The most distinctive residue of this site is a proline, the only one in it, sitting at the start of a helix just after a short loop. The protein is UPF0342 protein BR63_02195 from Clostridia, and the binder is an antibody Fv, a heavy and a light variable domain.

Target sequence: MVYDKAHELAKALRFSPEYRQFKEAKEKISRNPESQKILEDFHKKQLEIQTMQMLGKEIPPEKMREYEKMSEILNYHPSVREFLQAEYKIAQMFADIQKILAEALDLELPKNE

Starting binder sequence: VH: QVQLQESGPGLVAPSQSLSITCTVSGFSLVVASVNWVRQPPGKGLEWLGMIYWNGITGYNSALKSRLSISKDNSKSQVFLKMNSLHTDDTARYYCARLLLSELRYWGQGTTLTVSS VL: DIVLTQSPASLSASVGETVTITCRASGNINNYLAWYQQKQGKSPQLLVYYASNLADGVPSRFSGSGSGTQYSLKINSLQPEDFGSYYCQHHNGFSRTFGGGTKLEIK

The predicted pose of the binder on its target:
């Protein structure tokens, strides 16, 4: 019963506009090796900073400068920017679902969504 | 060209809640971070908080319990919410873009008056 | 939490004079200090970052200096457009703090 509902949710997610936009943006990226490289490098820098945030560590200003320099390159690569927007929407949708489940079970979530 | 523009209610009663919107253009919130700063009449600047590109937020510790910052990347909007308003919250409210670790682009600001 | 103490709180000076504004931090901030200028009725503008680097378009008569807990903004040969308020500011990646400000007025 619980797992039947989980499969129904997975099916709804697969047919969602958010997933369709993400899949389309991913296909655009897959056709361009330069865009894939830029996205990969950008994701590595994002992960470095997110790890510091999750650990509660101070983020050195020079690390933020490096990230910001990379982000300016995206002005010339709209397919990468579009992918990142679609990726954020999917992540937000999963966070919303997680919140619904946590509230149903009286679990606590981090306040910063 | 980079622009930020704040919009808010102008006048709010004490104990009510504030919601101010920062609409941005010329850059993308999916990769950029935005800060909120206020300035009471005739007084100095006070940092309120920020939201990173990934949605993680930071707040002024003295105000943290009353503040909430969120965003909508697809609308290019950042939101500041503040609960339990006092007359001391009367100020001009700015949003500003963080670039190279500094607040390099500022909106014009919007004035909030908290009065009965 | 770092506290920034700016002095003086207000200052009167004539065009052509040289003025210095100071900012003292409650702990070592490792040159992560900026200076902002705010003219009356306008939004703040960045002048100096990382203690001593001039932002783009800022005249060379402005200079920043200092280290550790003691920082200064110097304005050589004041011009009419330099009058307004000045704020020091520091950050550590999670938070930002402004000094109390210095109002610079024409004598």
């Amino acid at each position: 019963m619980v797992y039947d509902k989980a499969h129904e949710l997975a099916k709804a997610l697969r047919f969602s506009p958010e997933y369709r936009q993400f899949k389309e943006a991913k296909e655009k990226i897959s056709r361009n090796p330069e865009s894939q490289k830029i996205l990969e490098d950008f994701h590595k820098k994002q992960l470095e900073i997110q790890t510091m945030q999750m650990l509660g560590k101070e983020i050195p200003p020079e690390k933020m400068r490096e990230y910001e320099k990379m982000s300016e390159i995206l002005n010339y690569h709209p397919s990468v920017r579009e992918f990142l927007q679609a990726e954020y929407k999917i992540a937000q949708m999963f966070a919303d679902i997680q919140k619904i489940l946590a509230e149903a079970l009286d679990l606590e979530l981090p306040k910063n969504e | 060209q980079v622009q930020l523009q704040e919009s808010g209610p102008g006048l709010v009663a004490p104990s009510q809640s504030l919601s101010i919107t920062c609409t941005v253009s010329g850059f993308s919130l999916v990769v950029a971070s935005v800060n909120w700063v206020r300035q009471p009449p005739g007084k100095g600047l006070e940092w309120l908080g920020m939201i990173y590109w990934n949605g993680i937020t930071g707040y002024n510790s003295a105000l943290k319990s009353r503040l909430s910052i969120s965003k909508d990347n697809s609308k290019s909007q950042v939101f500041l919410k503040m609960n339990s308003l006092h007359t001391d919250d009367t100020a001009r409210y700015y949003c500003a873009r963080l670039l190279l670790s500094e607040l390099r682009y500022w909106g014009q600001g919007t004035t909030l008056t908290v009065s009965s | 939490d770092i506290v920034l103490t700016q002095s003086p709180a207000s200052l009167s000076a004539s065009v052509g004079e040289t003025v210095t504004i100071t900012c003292r931090a409650s702990g070592n901030i490792n040159n992560y200090l900026a200076w902002y200028q705010q003219k009356q009725g306008k939004s703040p503008q960045l002048l100096v970052y990382y203690a001593s680097n001039l932002a783009d378009g800022v005249p060379s008569r402005f200079s920043g200096s200092g280290s550790g807990t003691q920082y200064s903004l110097k304005i050589n040969s004041l011009q009419p457009e330099d009058f307004g308020s000045y704020y020091c500011q520091h950050h550590n990646g999670f938070s930002r703090t402004f000094g109390g400000g210095t109002k610079l007025e024409i004598k």

That proline is Pro61. The loop before it carries Glu58 and Ile59. The helix it begins mixes acidic residues (Glu62, Glu68, Glu72) with greasier ones (Met64, Tyr67). Another helix adds the glutamines Gln46, Gln50 and Gln53, with Ile49 among them. A binder therefore meets charge, polar amides and small greasy patches side by side.

Binder residues carry the prefix H: (heavy chain) or L: (light chain), and residues without a prefix belong to the target. Numbering runs sequentially along each chain, not by an antibody scheme. Structures and outcomes alike are computed, not measured: every effect is read from the interface score of a structure prediction model, and no experiment has confirmed any of them. Each mutant is built on the current lead, which at first is the starting design. The model cannot place that design on the target with confidence.

## Mutant 1: H:A32N

The mutation H:A32N, in the first heavy-chain loop (CDR-H1), swaps a small greasy side chain for a polar amide. The mutant is inferior by the score, so the starting design remains the current lead. Neither version gives a trustworthy placement on the target, so there are no contacts to compare. Asparagine brings hydrogen-bonding ability, but nothing here shows what it would meet, and the result stays unexplained.

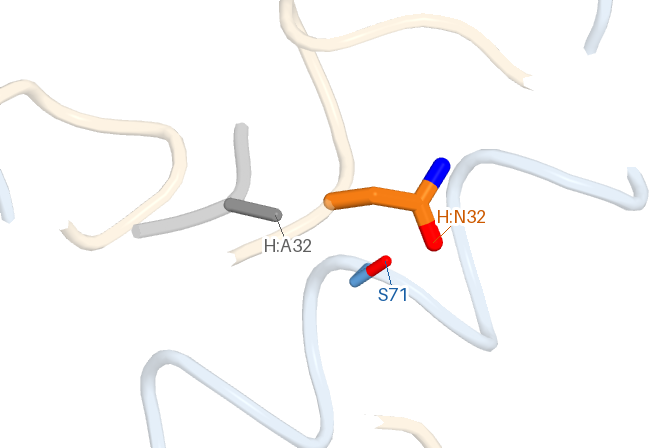
Close-up of H:A32N, with the old side chain in gray, the new one in orange and the target's Ser71 in blue. The close-ups each come from a single predicted structure, whose polar contacts are dashed; the text goes by what most predictions agree on, which may be fewer bonds.

## Mutant 2: L:Y50K

L:Y50K changes a residue in the second light-chain loop (CDR-L2), replacing an aromatic ring with a flexible, positively charged chain. By the score this mutant is also inferior to the current lead, and the mutation is dropped. A positive charge might seem attractive for a target rich in glutamates, but the model has no reliable pose before or after the change. The contacts cannot say why lysine scores lower.

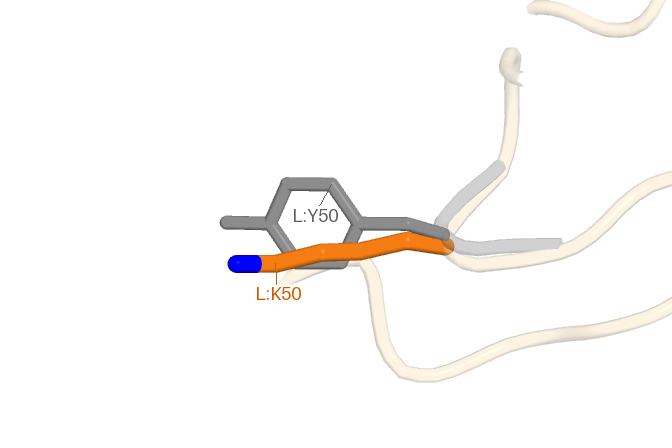
Close-up of L:Y50K, with the old binder laid onto the new pose and no target residue close enough to be drawn.

## Mutant 3: L:G93W

In the third light-chain loop (CDR-L3), L:G93W puts the largest natural side chain where there was none. The score ranks the mutant as inferior, and the starting design is kept. Once more the placement is uncertain on both sides of the comparison. Tryptophan can bury a lot of surface, but it also needs room, and without a dependable pose there is no telling whether it finds any.

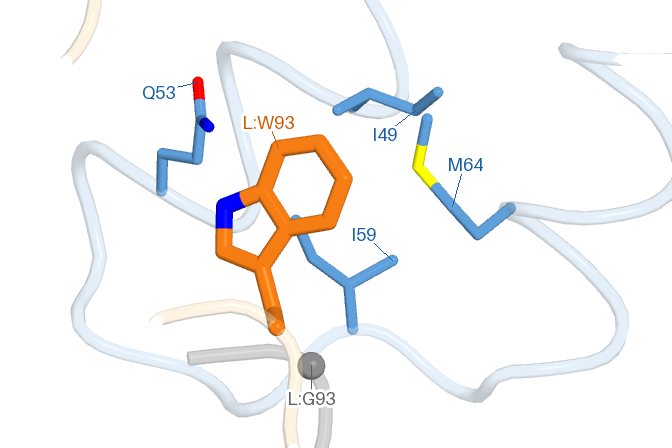
Close-up of L:G93W, with the target's Ile49, Gln53, Ile59 and Met64 drawn.

## Mutant 4: H:I56N

H:I56N sits in the second heavy-chain loop (CDR-H2) and trades a greasy side chain for a polar one. This mutant is superior by the score and becomes the current lead. Isoleucine had no dependable contacts to report, whereas H:Asn56 hydrogen-bonds to the target's Gln53 and rests against it. The likely reason is matched polarity: an amide can hydrogen-bond with another amide, which isoleucine's side chain cannot do.

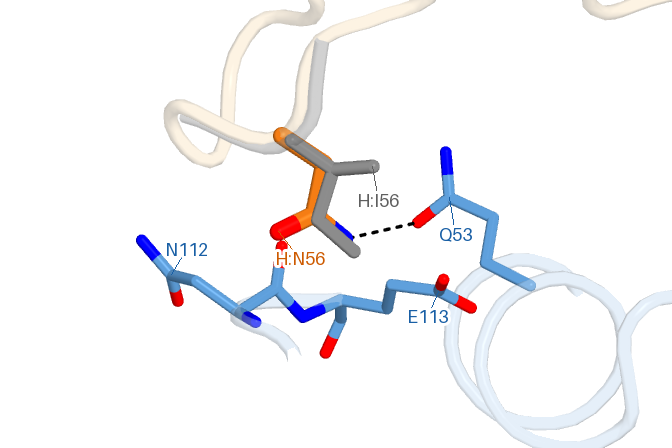
Close-up of H:I56N, with the target's Gln53, Asn112 and Glu113 drawn.

## Mutant 5: H:W53Y

Nearby in CDR-H2, H:W53Y exchanges one aromatic residue for a smaller one bearing a hydroxyl. The mutant is far inferior by the score, so the current lead keeps its tryptophan. In the lead, H:Trp53 lies against the target's Gln46 and Tyr67. With tyrosine, the model loses its confident placement altogether. A plausible reading is that the broader tryptophan surface matters here, and that tyrosine covers too little.

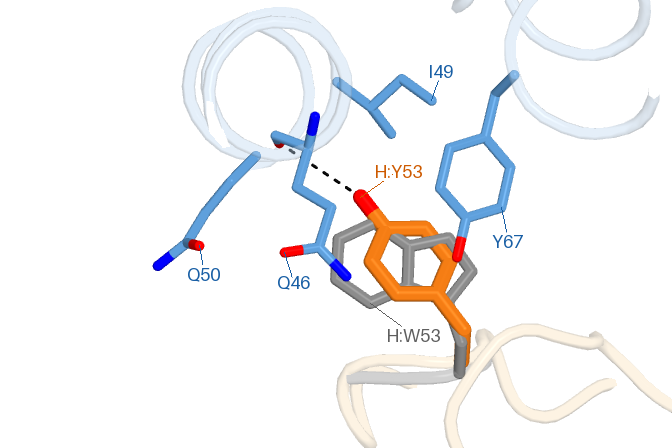
Close-up of H:W53Y, with the target's Gln46, Ile49, Gln50 and Tyr67 drawn.

## Mutant 6: H:N54L

The next residue along CDR-H2 changes in H:N54L, from a polar amide to a greasy side chain of similar size. Scored against the current lead, the mutant is inferior and is set aside. H:Asn54 hydrogen-bonds to Gln53, the same target residue that H:Asn56 engages. Leucine's side chain cannot form that bond, which probably contributes to the lower score, and the confident pose disappears as well.

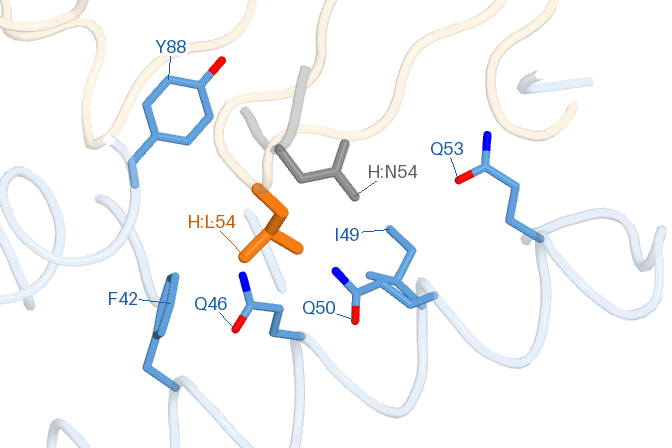
Close-up of H:N54L, with the target's Phe42, Gln46, Ile49, Gln50, Gln53 and Tyr88 drawn.

## Mutant 7: H:G58A

H:G58A, toward the end of CDR-H2, adds a single methyl group. The mutant is superior by the score and takes over as the current lead. Neither glycine nor alanine keeps a steady contact with the target, so the gain does not come from a visible new touch. Alanine generally makes a backbone less flexible than glycine does, and a steadier loop could be the cause, but the contacts do not show it.

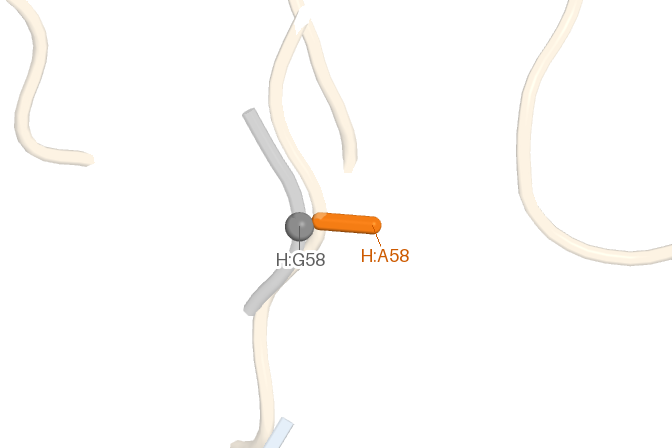
Close-up of H:G58A, with no target residue close enough to be drawn.

## Mutant 8: H:W53Y

The mutation H:W53Y is now tried again, this time in a lead that carries both H:N56 and H:A58. It is far inferior by the score, as it was before, and the lead stands. Here H:Trp53 covers more of the target than in the earlier lead, lying against Gln46, Ile49, Met64 and Tyr67. Tyrosine again leaves the model without a confident pose. The repeat suggests that the preference for the larger aromatic does not depend on which residue fills position 58.

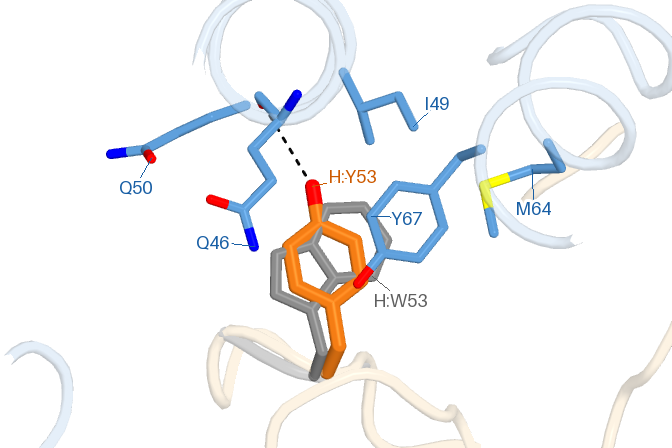
Close-up of H:W53Y in the newer lead, with the target's Gln46, Ile49, Gln50, Met64 and Tyr67 drawn.

## Mutant 9: H:L99G

H:L99G moves to the third heavy-chain loop (CDR-H3) and removes a whole greasy side chain. By the score the mutant is inferior, and H:Leu99 stays in the lead. Leucine lies along the target's Glu72, while glycine has only a marginal contact with Glu68. Other contacts shift too. H:Tyr52 now meets Gln53 and H:Arg97 forms a salt bridge with Glu68, but H:Trp53 loses Met64, H:Leu98 loses its packing on Glu68, and H:Leu100 loses its backbone hydrogen bond to Glu68. Losing the side chain's bulk probably costs more than the new contacts return.

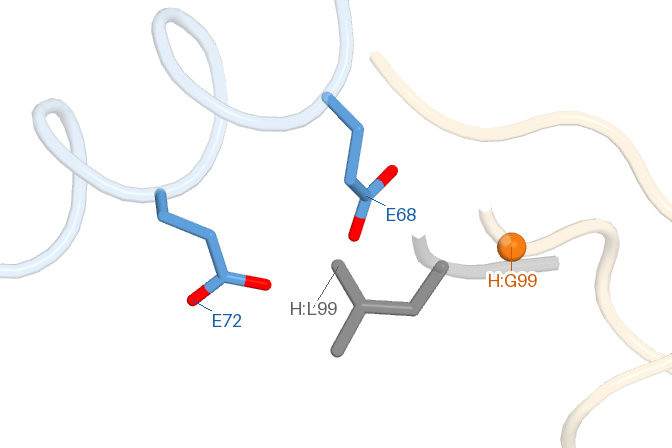
Close-up of H:L99G, with the target's Glu68 and Glu72 drawn.

## Mutant 10: H:Y52D

Back in CDR-H2, H:Y52D replaces an aromatic ring with a short, negatively charged side chain. The mutant is far inferior by the score, and the lead is unchanged. H:Tyr52 sits against the target's Ile59 and Met64, both greasy. Aspartate offers them a charge in place of a ring, a poor match that may explain why no confident pose survives.

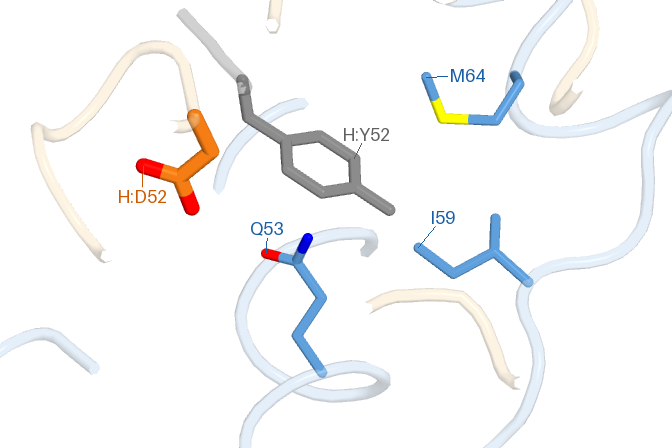
Close-up of H:Y52D, with the target's Gln53, Ile59 and Met64 drawn.

## Mutant 11: L:F94S

L:F94S, in CDR-L3, turns a large aromatic into a small polar residue. This mutant is superior by the score and becomes the current lead. The result is instructive because contact shrinks: L:Phe94 packs against the target's Glu58, while L:Ser94 only grazes Glu58 and Ile59. H:Leu100 also lets go of Arg65. One possibility is that a greasy ring suits a charged glutamate poorly, but the listed contacts alone do not account for the gain.

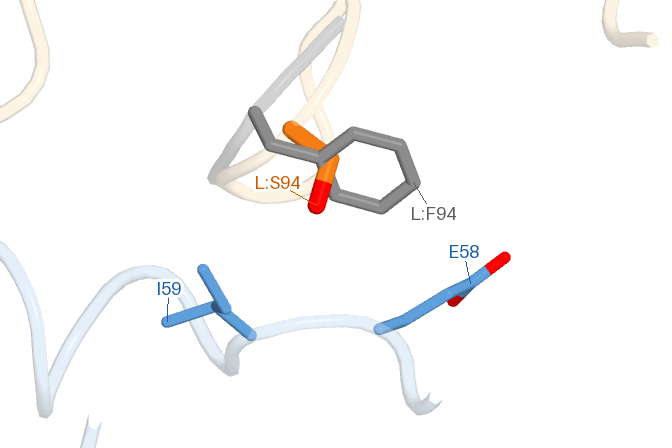
Close-up of L:F94S, with the target's Glu58 and Ile59 drawn.

## Mutant 12: H:Y52F

Position 52 returns with H:Y52F, which keeps the ring and removes only its hydroxyl. The mutant is superior by the score, so H:Phe52 is carried forward in the new lead. Both residues pack against the same pair, Ile59 and Met64. Elsewhere, H:Leu100 regains Arg65 and H:Asn54 loses its packing on Gln50. A fully greasy ring probably suits these two greasy neighbors better, in line with the failure of aspartate at the same place.

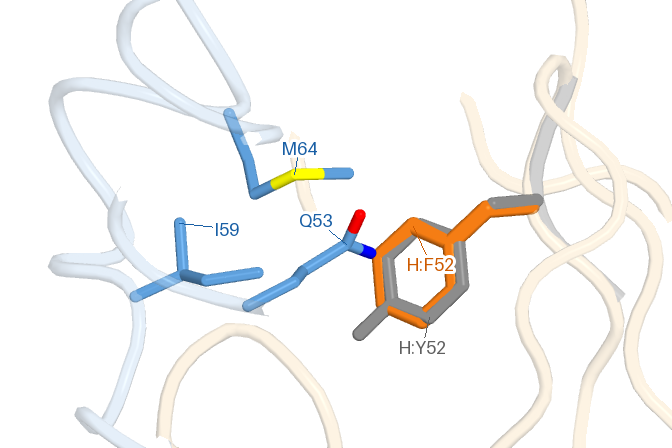
Close-up of H:Y52F, with the target's Gln53, Ile59 and Met64 drawn.

## Mutant 13: H:N56G

H:N56G strips the side chain from the asparagine introduced earlier in CDR-H2. Against the current lead the mutant is far inferior by the score, and asparagine stays. H:Asn56 both hydrogen-bonds to and packs on Gln53, and glycine holds no steady contact. The effects spread: H:Ser28 loses its hydrogen bond to Gln85, H:Val30 its packing on Tyr88 and H:Leu98 its packing on Glu68, while H:Val31 gains Leu74. The simplest inference is that position 56 needs a side chain able to hydrogen-bond, which neither glycine nor the original isoleucine has.

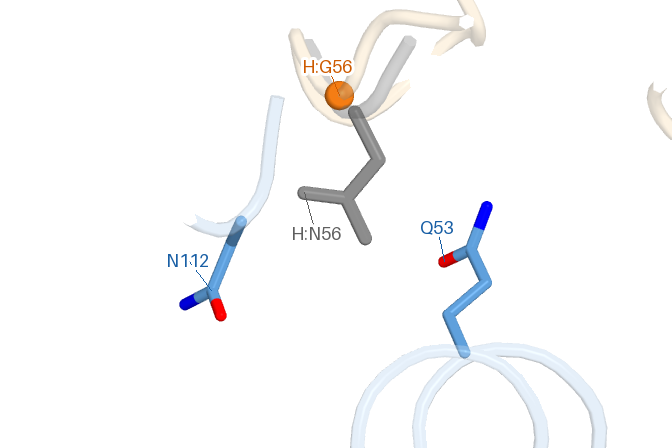
Close-up of H:N56G, with the target's Gln53 and Asn112 drawn.

## Mutant 14: H:S101R

In CDR-H3, H:S101R replaces a small polar side chain with a long, positively charged one. The score puts the mutant far below the lead, clearly inferior, and H:Ser101 is retained. Serine's side chain hydrogen-bonds to the backbone of Pro61, and its own backbone bonds to Glu68. Arginine keeps the backbone bond, packs on Pro61 and Arg65, and gains a salt bridge with Glu62, yet its charge also lies close to the like charge of Arg65. H:Asn54 gains packing on Gln50, and H:Ser28 loses its bond to Gln85. Size and charge repulsion probably outweigh the new salt bridge.

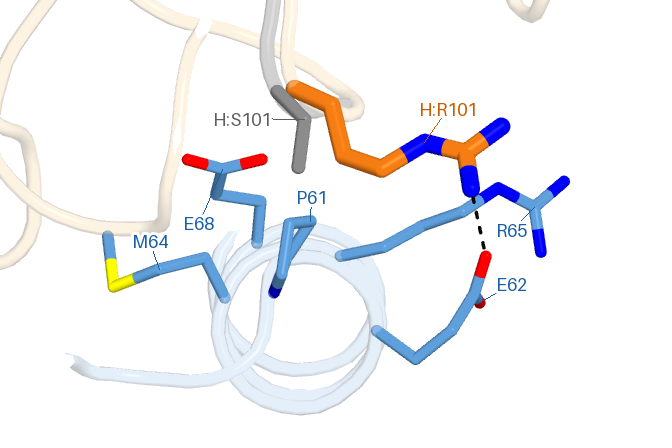
Close-up of H:S101R, with the target's Pro61, Glu62, Met64, Arg65 and Glu68 drawn.

## Mutant 15: H:L98F

H:L98F, also in CDR-H3, swaps a branched greasy side chain for a bulkier aromatic one. The mutant is inferior by the score, and leucine remains. H:Leu98 packs on Glu68; H:Phe98 does too, and adds Met64. H:Asn54 also gains Gln50, while H:Ser28 loses its bond to Gln85. More contact does not bring a better score here, perhaps because the larger ring fits less comfortably, though the contacts do not settle it.

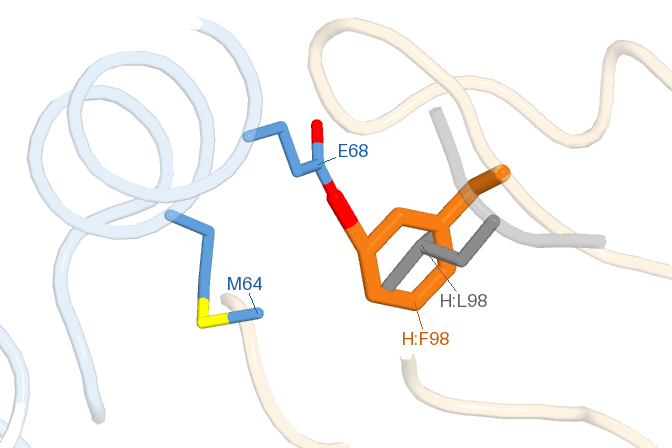
Close-up of H:L98F, with the target's Met64 and Glu68 drawn.

## What this target wants from a binder

The best design overall is the lead set by H:Y52F, which carries H:I56N, H:G58A, L:F94S and H:Y52F together. It is far superior to the starting design by the score, and its predicted interface is held with moderate confidence.

Final binder sequence: VH: QVQLQESGPGLVAPSQSLSITCTVSGFSLVVASVNWVRQPPGKGLEWLGMIFWNGNTAYNSALKSRLSISKDNSKSQVFLKMNSLHTDDTARYYCARLLLSELRYWGQGTTLTVSS VL: DIVLTQSPASLSASVGETVTITCRASGNINNYLAWYQQKQGKSPQLLVYYASNLADGVPSRFSGSGSGTQYSLKINSLQPEDFGSYYCQHHNGSSRTFGGGTKLEIK

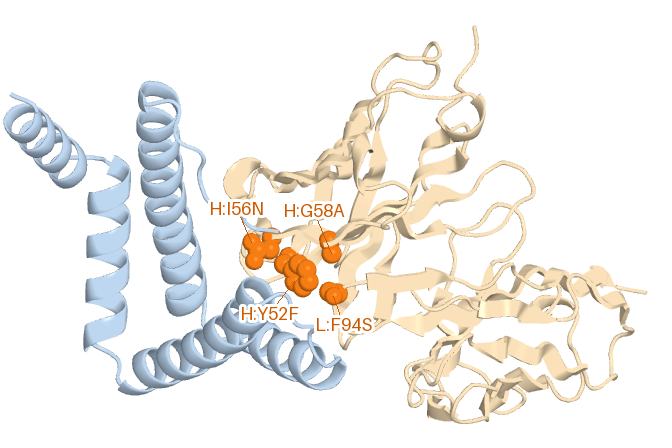
The whole final complex, with the target in pale blue, the binder in pale orange and the side chains that differ from the start as orange spheres.

The predictions favor a heavy-chain-led interface centered on CDR-H2. Position H:53 wants tryptophan, set against Gln46, Ile49 and Tyr67; tyrosine fails there twice. Position H:52 wants a greasy aromatic ring for Ile59 and Met64, with phenylalanine ahead of tyrosine and aspartate far behind. Positions H:54 and H:56 want asparagine facing Gln53, and greasy replacements score lower at both. Alanine is preferred to glycine at H:58, for reasons the contacts leave open.

In CDR-H3, leucine is favored at H:98 and H:99, and a small polar serine at H:101, beside Pro61. On the light chain, serine outscores phenylalanine at L:94, near Glu58. Other modelled contacts, such as the salt bridges from H:Lys64 to Glu113 and from H:Arg97 to Glu72, look sensible for an acidic surface, but no mutation tests them directly.

What to avoid follows from the same comparisons: charge against the Ile59 and Met64 patch, loss of the side chains that reach Gln53, and a bulky positive group near Arg65. Added contact is no guarantee of a better score, and neither is an added salt bridge.